# Editing a nanobody against a bacterial PIN domain protein

A glutamate stood out on one helix of the target, a bacterial PIN domain-containing protein, offering a charged hydrogen-bond acceptor beside a largely hydrophobic surface.

Target sequence: MNQEERNLIMNKYILDSSALLALFNLETGSDKVEELLPLSIMSTVNIAEVVAELDKKLNISFIQSKAMISASINKIVALDFDQAIEIGRLKKETEQFGLSLGDRACISLGLITGYPIYTADKIWAKLQLNCKIVLIR

Starting nanobody: QVQLVESGGGVVQPGRSLRLSCAASGFLLIFLLVGWYRQAPGKQRELVARISLTGSTINYADSVKGRFTISRDNSKNTMYLQMNSLKPEDTAVYYCAASYSLQATGDWDYWGQGTQVTVSS

Predicted starting complex, target first:
């Protein structure tokens, strides 16, 4: 069973900020992200990053961004205490790759849930963590 | 105040072409699921065409497939419906619609006022 078949069997998909931004920017891999949306999961931390980038780069207002994201993402997960502890634990394993607090929030969801994480950031493929990371391109 | 405004309707002979436009005001249309619907006299409103943000999912009603083309122009915040080989049964009020949901099956949040297309001899 290849990775894509395994991901489809699990039937839920974590998106990091770069994956969702690739969709809004119509970058390579955006059609894959669009296909995943009905079963998509995102951390509120990554949503904050997306809202900031939509405002800065695309001039999309906060009101419009909220409407688009809430209507498109299947499940939005607030950062909780268990995730915060995991985010802290991940710093040592991820800092050499330059991963942000927001990146670790996304990864903590993958570790806690077991769902695959979809990202446009190729550096994530070099991580040796107990979570499944899939590049959208 | 968000508004969709259709234009380009009119009266044409069978076999001719029309291009409908849908312009948005109050928000950016180019990042939305967009579609065209029509309602003929005495009938329910029906889907004519819709296109996803990436264009990877495009749906046409069977009755218009091969004759109509949905498209968008990002620079003008406008979407289009090119209608070729028009038939009398295409006579209807045509509505544009938009949704904040980027999912192909999302509900429609906004509707235009409609533009009349009449195809007659």
């Amino acid at each position: 069973m290849n990775q894509e078949e395994r991901n489809l069997i699990m039937n839920k998909y974590i998106l990091d900020s770069s994956a969702l931004l690739a969709l809004f920017n119509l970058e390579t891999g955006s059609d894959k992200v669009e296909e995943l949306l009905p079963l998509s999961i995102m951390s509120t931390v990554n949503i904050a990053e997306v809202v900031a980038e939509l405002d800065k780069k695309l001039n999309i207002s906060f009101i419009q961004s909220k409407a688009m994201i809430s209507a498109s993402i299947n499940k939005i997960v607030a950062l909780d205490f268990d995730q915060a502890i995991e985010i802290g634990r991940l710093k040592k394993e991820t800092e050499q790759f330059g991963l942000s607090l927001g990146d670790r929030a996304c990864i903590s969801l993958g570790l806690i849930t077991g769902y695959p994480i979809y990202t446009a950031d190729k550096i994530w493929a070099k991580l040796q963590l107990n979570c499944k990371i899939v590049l959208i391109r | 105040q968000v508004q969709l405004v259709e234009s380009g309707g009119g009266v044409v002979q069978p076999g001719r072409s029309l291009r409908l436009s849908c312009a948005a005001s109050g928000f950016l249309l180019i990042f939305l699921l967009v579609g065209w619907y029509r309602q003929a006299p005495g009938k329910q409103r029906e889907l004519v065409a819709r296109i996803s943000l990436t264009g990877s999912t495009i749906n046409y009603a069977d009755s218009v497939k091969g004759r109509f083309t949905i498209s968008r122009d990002n620079s003008k915040n406008t979407m289009y419906l090119q209608m070729n080989s028009l038939k009398p049964e295409d006579t209807a009020v045509y509505y544009c619609a938009a949704s904040y949901s980027l999912q192909a099956t999302g509900d429609w949040d906004y509707w235009g006022q409609g533009t009349q297309v009449t195809v007659s001899s």

All structures and binding effects here were computed, not measured. Numbering runs sequentially along each chain rather than by an antibody scheme.

Initially, the binder's CDR2 loop hydrogen-bonded to that glutamate, Glu34, through Ser52, Thr54, Ser56 and its backbone, while CDR1 and CDR3 covered nonpolar patches. Each candidate was made from the best design so far, called the template.

## Candidate 1

Ser56Lys with Gln103Glu was predicted to be a strongly affinity-reducing change. Binder Ser56 had hydrogen-bonded to target Glu34, and binder Gln103 to the backbone of target Ser72. No reliable pose emerged, but glutamate lacks glutamine's donor group, and lysine may have been too long to replace serine.

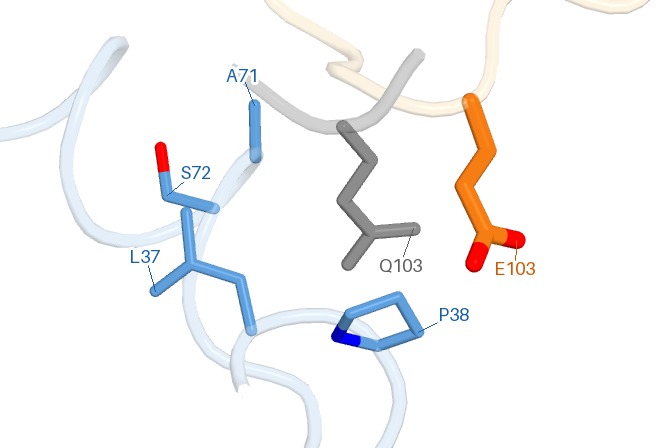
Gln103Glu beside target Leu37, Pro38 and Ser72, with the old side chain gray, the new one orange and the target blue. These views use one predicted model apiece and draw its polar contacts as dashes; the text goes by what most predictions agree on, which may be fewer bonds.

## Candidate 2

Together, Ser56Asn and Ser101Ile appeared to disfavor binding in the model. The serines had hydrogen-bonded to the target's Glu34 and Ala71 backbone, respectively. Larger side chains may have crowded these spots, though the new pose was uncertain.

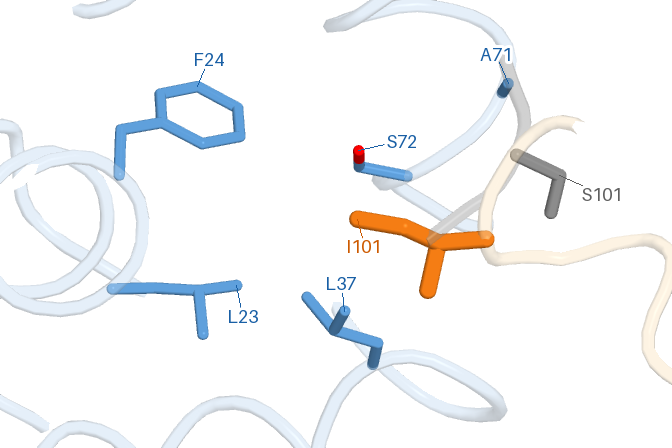
Ser101Ile with target Phe24, Ala71 and Ser72.

## Candidate 3

Calculations indicated that Tyr100Lys with Ser101Asp disfavored complex formation. The old residues had rested against target Ala67, Met68 and Ala71. The candidate could not be placed confidently; plausibly, this nonpolar stretch offered charged groups little compensation for shedding water.

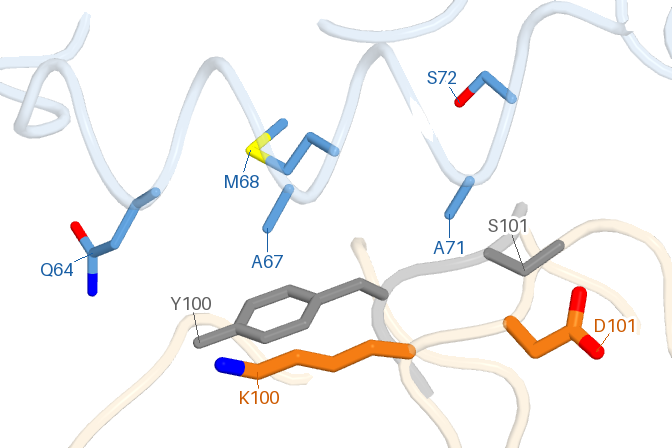
Tyr100Lys and Ser101Asp with target Ala67, Met68 and Ala71.

## Candidate 4

Following Phe31Gly and Leu102Phe, the binder was predicted to bind more tightly. Glycine gave up Phe31's packing against target Leu58, Ile60 and Met68. Position 102 kept target Leu23 but exchanged Phe24 and Ser72 for Glu34 and Leu37.

Binder Ile30 and Leu53 also gained target Ile60 and Phe24, respectively, perhaps offsetting lost hydrogen bonds. Both edits entered the template.

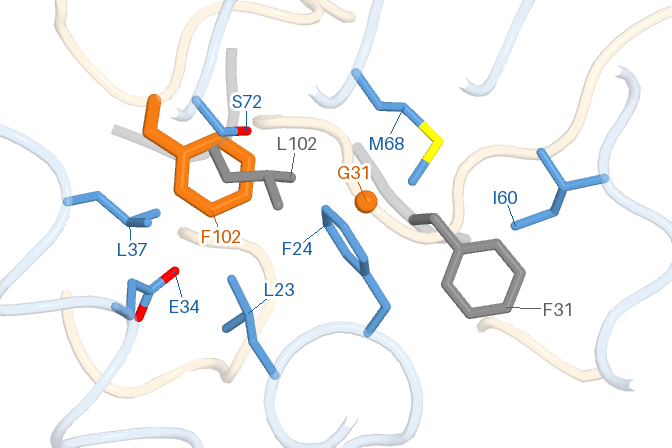
Leu102Phe and Phe31Gly with target Leu23, Phe24, Leu37 and Met68.

## Candidate 5

Thr54Arg plus Tyr100Asn greatly reduced computed affinity, leaving no dependable pose. Binder Thr54 had nestled against target Ser30 and Asp31 while hydrogen-bonding to Glu34, and binder Tyr100 had covered target Gln64, Ala67 and Met68. Losing both a compact hydroxyl-bearing residue and a broad ring probably hurt.

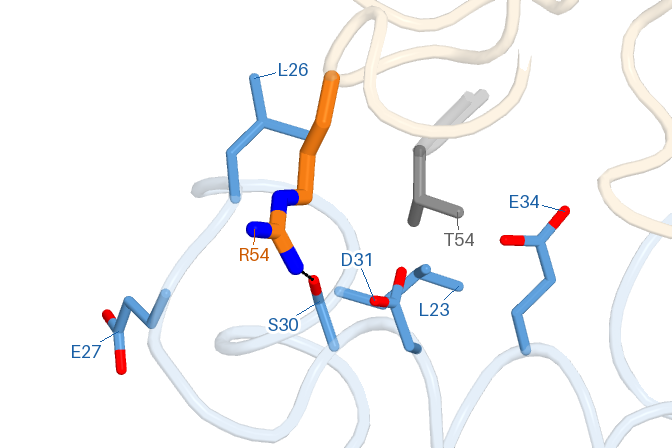
Thr54Arg with target Ser30, Asp31 and Glu34.

## Candidate 6

As a pair, Ile30Asp and Phe102Met appeared to weigh heavily against modelled binding. Binder Ile30 had touched target Ile60, and Phe102 had lain against target Leu23, Glu34 and Leu37. New contacts were unresolved, but aspartate would be a poor partner for isoleucine.

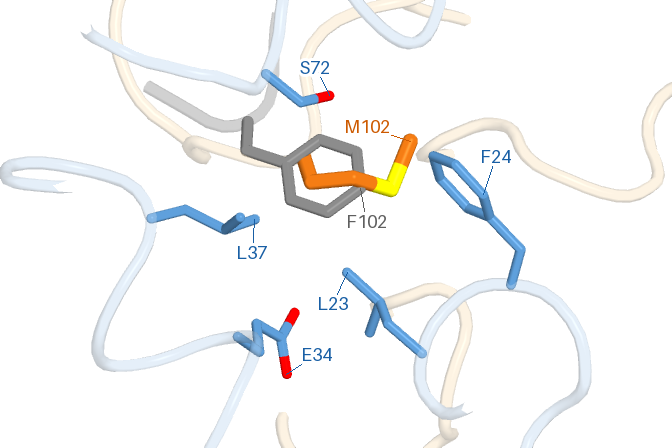
Phe102Met with target Leu23, Glu34 and Leu37.

## Candidate 7

By calculation, Gly31Trp with Gln103Tyr made complex formation less favorable. Both positions had only grazed the target. Now tryptophan covered its Phe24, Leu58, Ile60 and Met68, and tyrosine its Leu37, Pro38 and Ser72.

However, binder Ile30 and Leu53 lost their recently gained contacts, and binder Leu28 lost a backbone hydrogen bond to target Gln64. The rings may have displaced useful neighbors.

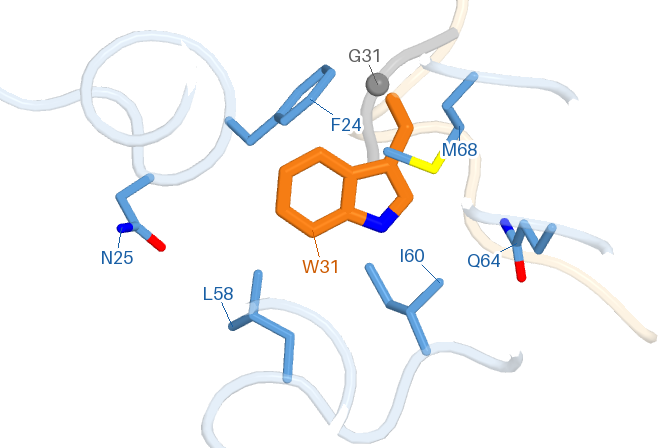
Gly31Trp with target Phe24, Leu58, Ile60 and Met68.

## Candidate 8

After Leu53Asp and Phe102Met, the binder was expected to bind far less tightly. Binder Leu53 had sat among target Leu23, Phe24 and Leu26, sharing Leu23 with binder Phe102. No trustworthy pose resulted, but burying a carboxylate there would likely be costly.

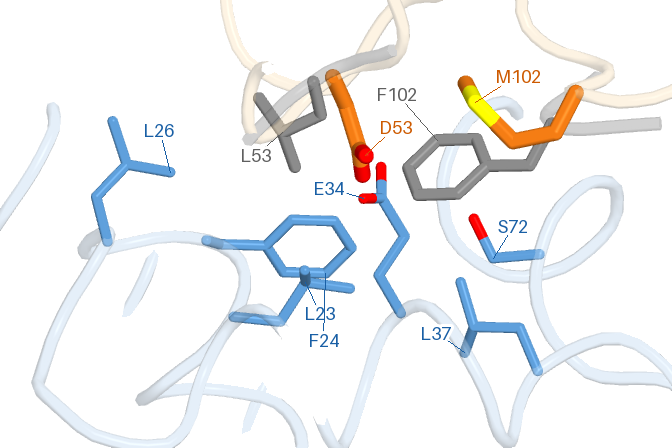
Leu53Asp and Phe102Met, laid onto the template's pose, with target Leu23, Phe24 and Leu26.

## Candidate 9

Tyr100His with Phe102Leu was a predicted affinity-enhancing change. Histidine kept only target Ala67 from tyrosine's contacts. The restored leucine traded target Leu23 and Glu34 for Phe24 and Ser72, retained Leu37 and regained its backbone hydrogen bond to Ser72.

Hydrogen bonds also returned between binder Ser101 and target Ala71, and between the binder's Thr54 backbone and target Glu34, suggesting better-seated loops. This became the template.

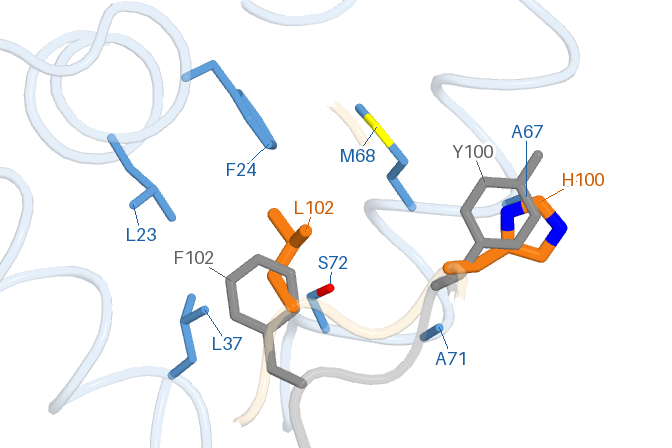
Phe102Leu and Tyr100His with target Phe24, Leu37, Ala67 and Ser72.

## Candidate 10

Taken together, Ser101Tyr and Leu102Phe appeared to strongly disfavor predicted binding. The positions roughly swapped partners: 101 left target Ala71 for Glu34 and Leu37, while 102 left target Phe24, Leu37 and Ser72 for Ala71. Tyrosine's new hydrogen bond to Glu34 apparently could not repay those lost at Ala71 and Ser72.

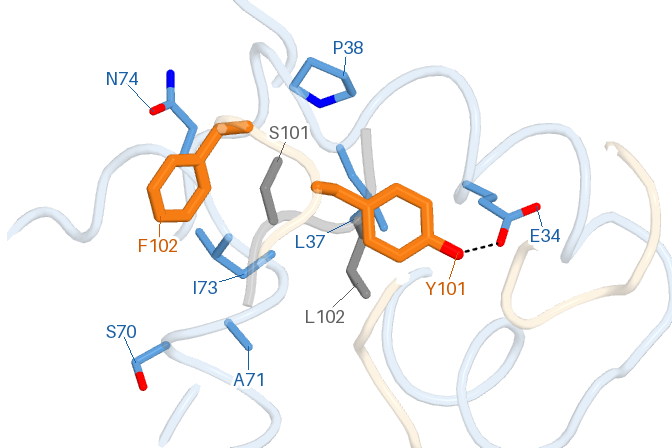
Leu102Phe and Ser101Tyr with target Glu34, Leu37 and Ala71, the old binder laid onto the new pose.

## Candidate 11

Calculations indicated that Ile30Asp with Gly31Arg sharply disfavored the complex. Binder Ile30 had leaned on target Ile60, while Gly31 had brushed target Met68. The pose became uncertain, perhaps because charges now faced a greasy patch.

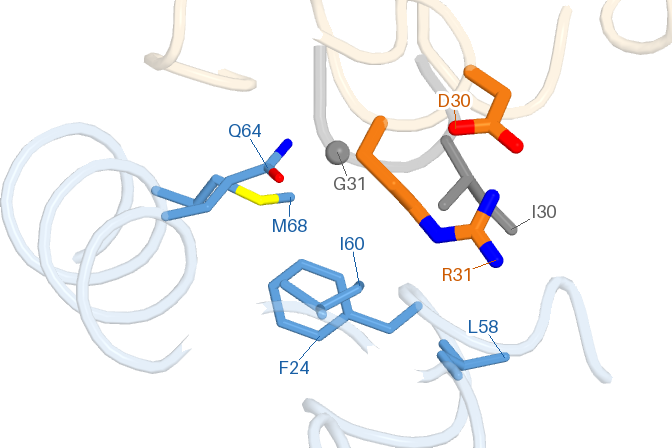
Gly31Arg and Ile30Asp with target Leu58, Ile60 and Met68.

## Candidate 12

With Gly31Glu and His100Arg, the binder was predicted to hold on much less tightly. Gly31 had skimmed target Met68, and His100 had contacted target Ala67. Long, charged replacements probably suited that surface poorly, although no convincing pose was available to check.

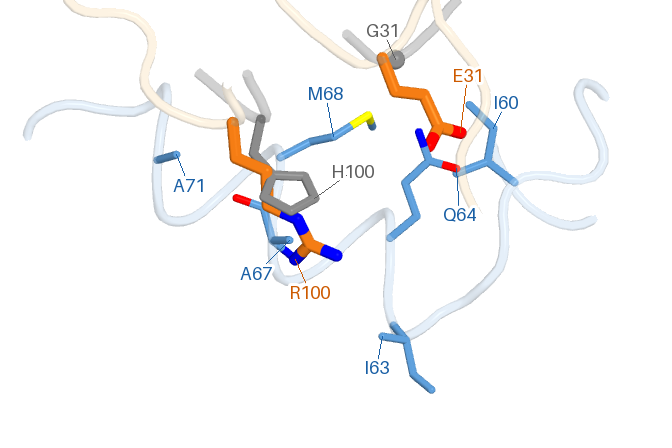
His100Arg and Gly31Glu, laid onto the template's pose, with target Ala67 and Met68.

## Candidate 13

Leu29Arg with Gly31Phe enhanced computed affinity. Arginine lightly touched target Phe24, Asn25 and Leu58, where leucine had made no lasting contact. Phe31 found no steady partner, whereas glycine had grazed target Met68.

These contacts explain little, but the pose shifted. Binder Ile30 reached target Met68, and binder Leu32 reached target Leu37 and Ser72, possibly outweighing backbone hydrogen bonds lost by binder Leu28 and Leu102. Both edits were carried forward.

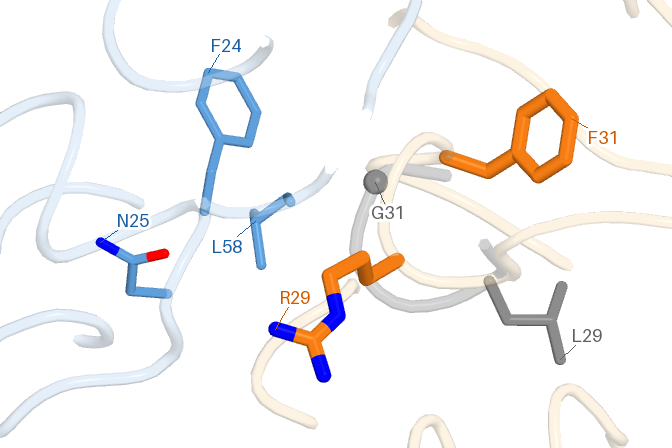
Leu29Arg and Gly31Phe with target Phe24, Asn25 and Leu58, the old binder laid onto the new pose.

## Candidate 14

Combined, Arg29Leu and Leu102Met appeared highly unfavorable for modelled binding. Leu29 lost arginine's light contacts. Methionine kept target Leu37, left Glu34 and gained Phe24 and Ser72. The pose moved again, erasing the new packing by binder Ile30 and Leu32, a plausible source of the loss.

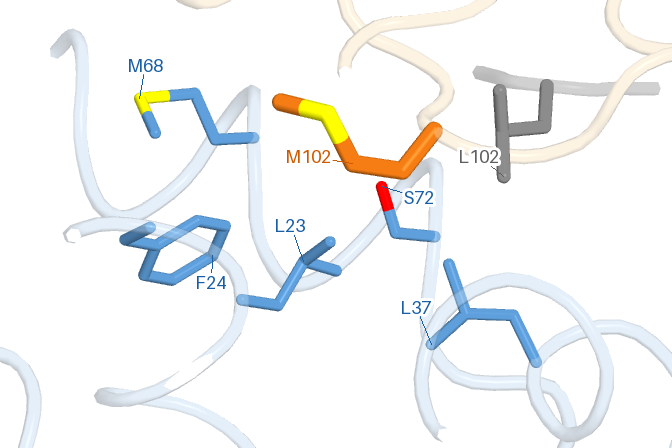
Leu102Met with target Phe24, Leu37 and Ser72, the old binder laid onto the new pose.

## Candidate 15

In the calculations, Arg29Met with Thr54His strongly disfavored complex formation. Methionine kept none of arginine's glancing contacts, and histidine hydrogen-bonded to target Ser30 instead of Glu34. Binder Ile30 and Leu32 lost the same packing as before, hinting that Arg29 helped maintain the template's pose.

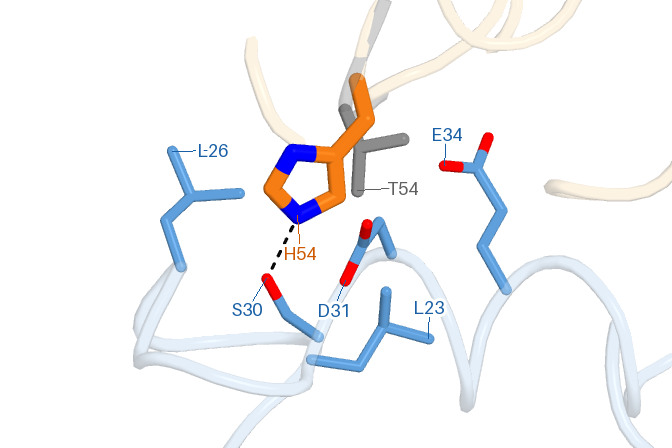
Thr54His with target Ser30, Asp31 and Glu34.

## Candidate 16

Following His100Tyr and Ser101Ala, tighter binding was predicted. Position 100 still lay against target Ala67 and Met68, and 101 still just reached target Ala71, so the contacts did not explain the gain. Shedding a hydroxyl that no longer bonded to the target may have helped. The template took both edits.

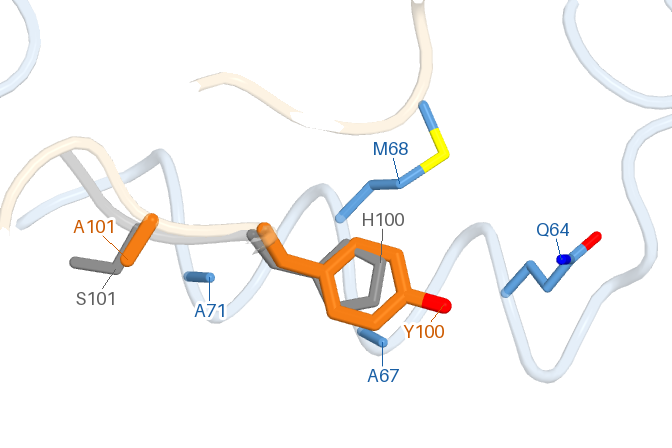
His100Tyr and Ser101Ala with target Ala67, Met68 and Ala71.

## Candidate 17

Arg29Lys with Leu53Phe was a predicted affinity-reducing change. Arginine had by now settled against target Leu58; lysine instead hydrogen-bonded to that residue's backbone and touched target Ile60. Phenylalanine added target Phe24 to leucine's contacts. Yet binder Leu32 lost target Leu37, which may have mattered more.

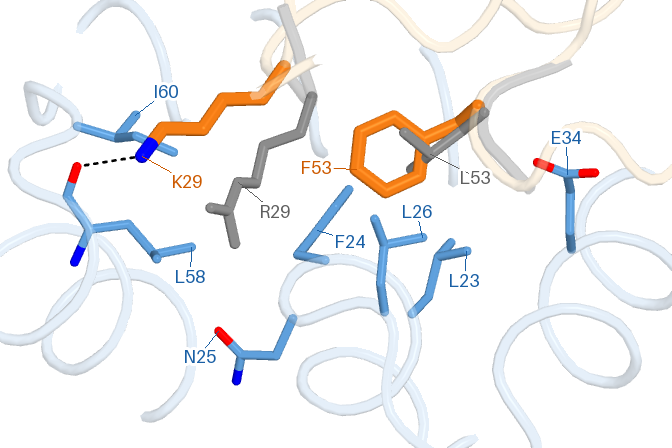
Leu53Phe and Arg29Lys with target Leu23, Phe24, Leu58 and Ile60.

## What this target wants

Candidate 16 was the best design, with a confidently modelled interface and far better predicted binding than the start. After the reversions, only Leu29Arg and Ser101Ala distinguished the two.

Final sequence: QVQLVESGGGVVQPGRSLRLSCAASGFLRIFLLVGWYRQAPGKQRELVARISLTGSTINYADSVKGRFTISRDNSKNTMYLQMNSLKPEDTAVYYCAASYALQATGDWDYWGQGTQVTVSS

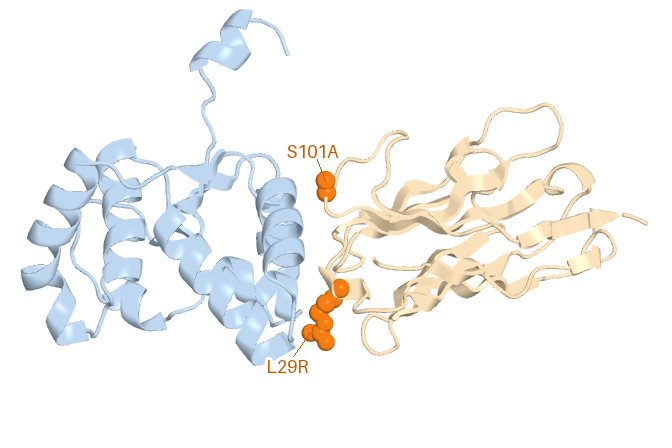
The final complex, with the target pale blue, the binder pale orange and the side chains changed from the start as orange spheres.

The predictions favored small hydroxyl side chains at binder positions 52, 54 and 56, gathered around target Glu34. Hydrophobic packing carried much of the rest: binder Leu53 on target Leu23 and Leu26, Ile30 on target Ile60 and Met68, Leu32 and Leu102 on target Leu37, and Tyr100 on target Ala67 and Met68. They also favored a small residue at 101 and arginine at 29, apparently for the pose it supported.

Because edits came in pairs, individual preferences remain inferences. Still, the predictions argued against charges at binder positions 30, 31, 53, 100 and 101, against bulkier replacements for the hydroxyl residues around target Glu34, and against large rings that gain contacts at their neighbors' expense.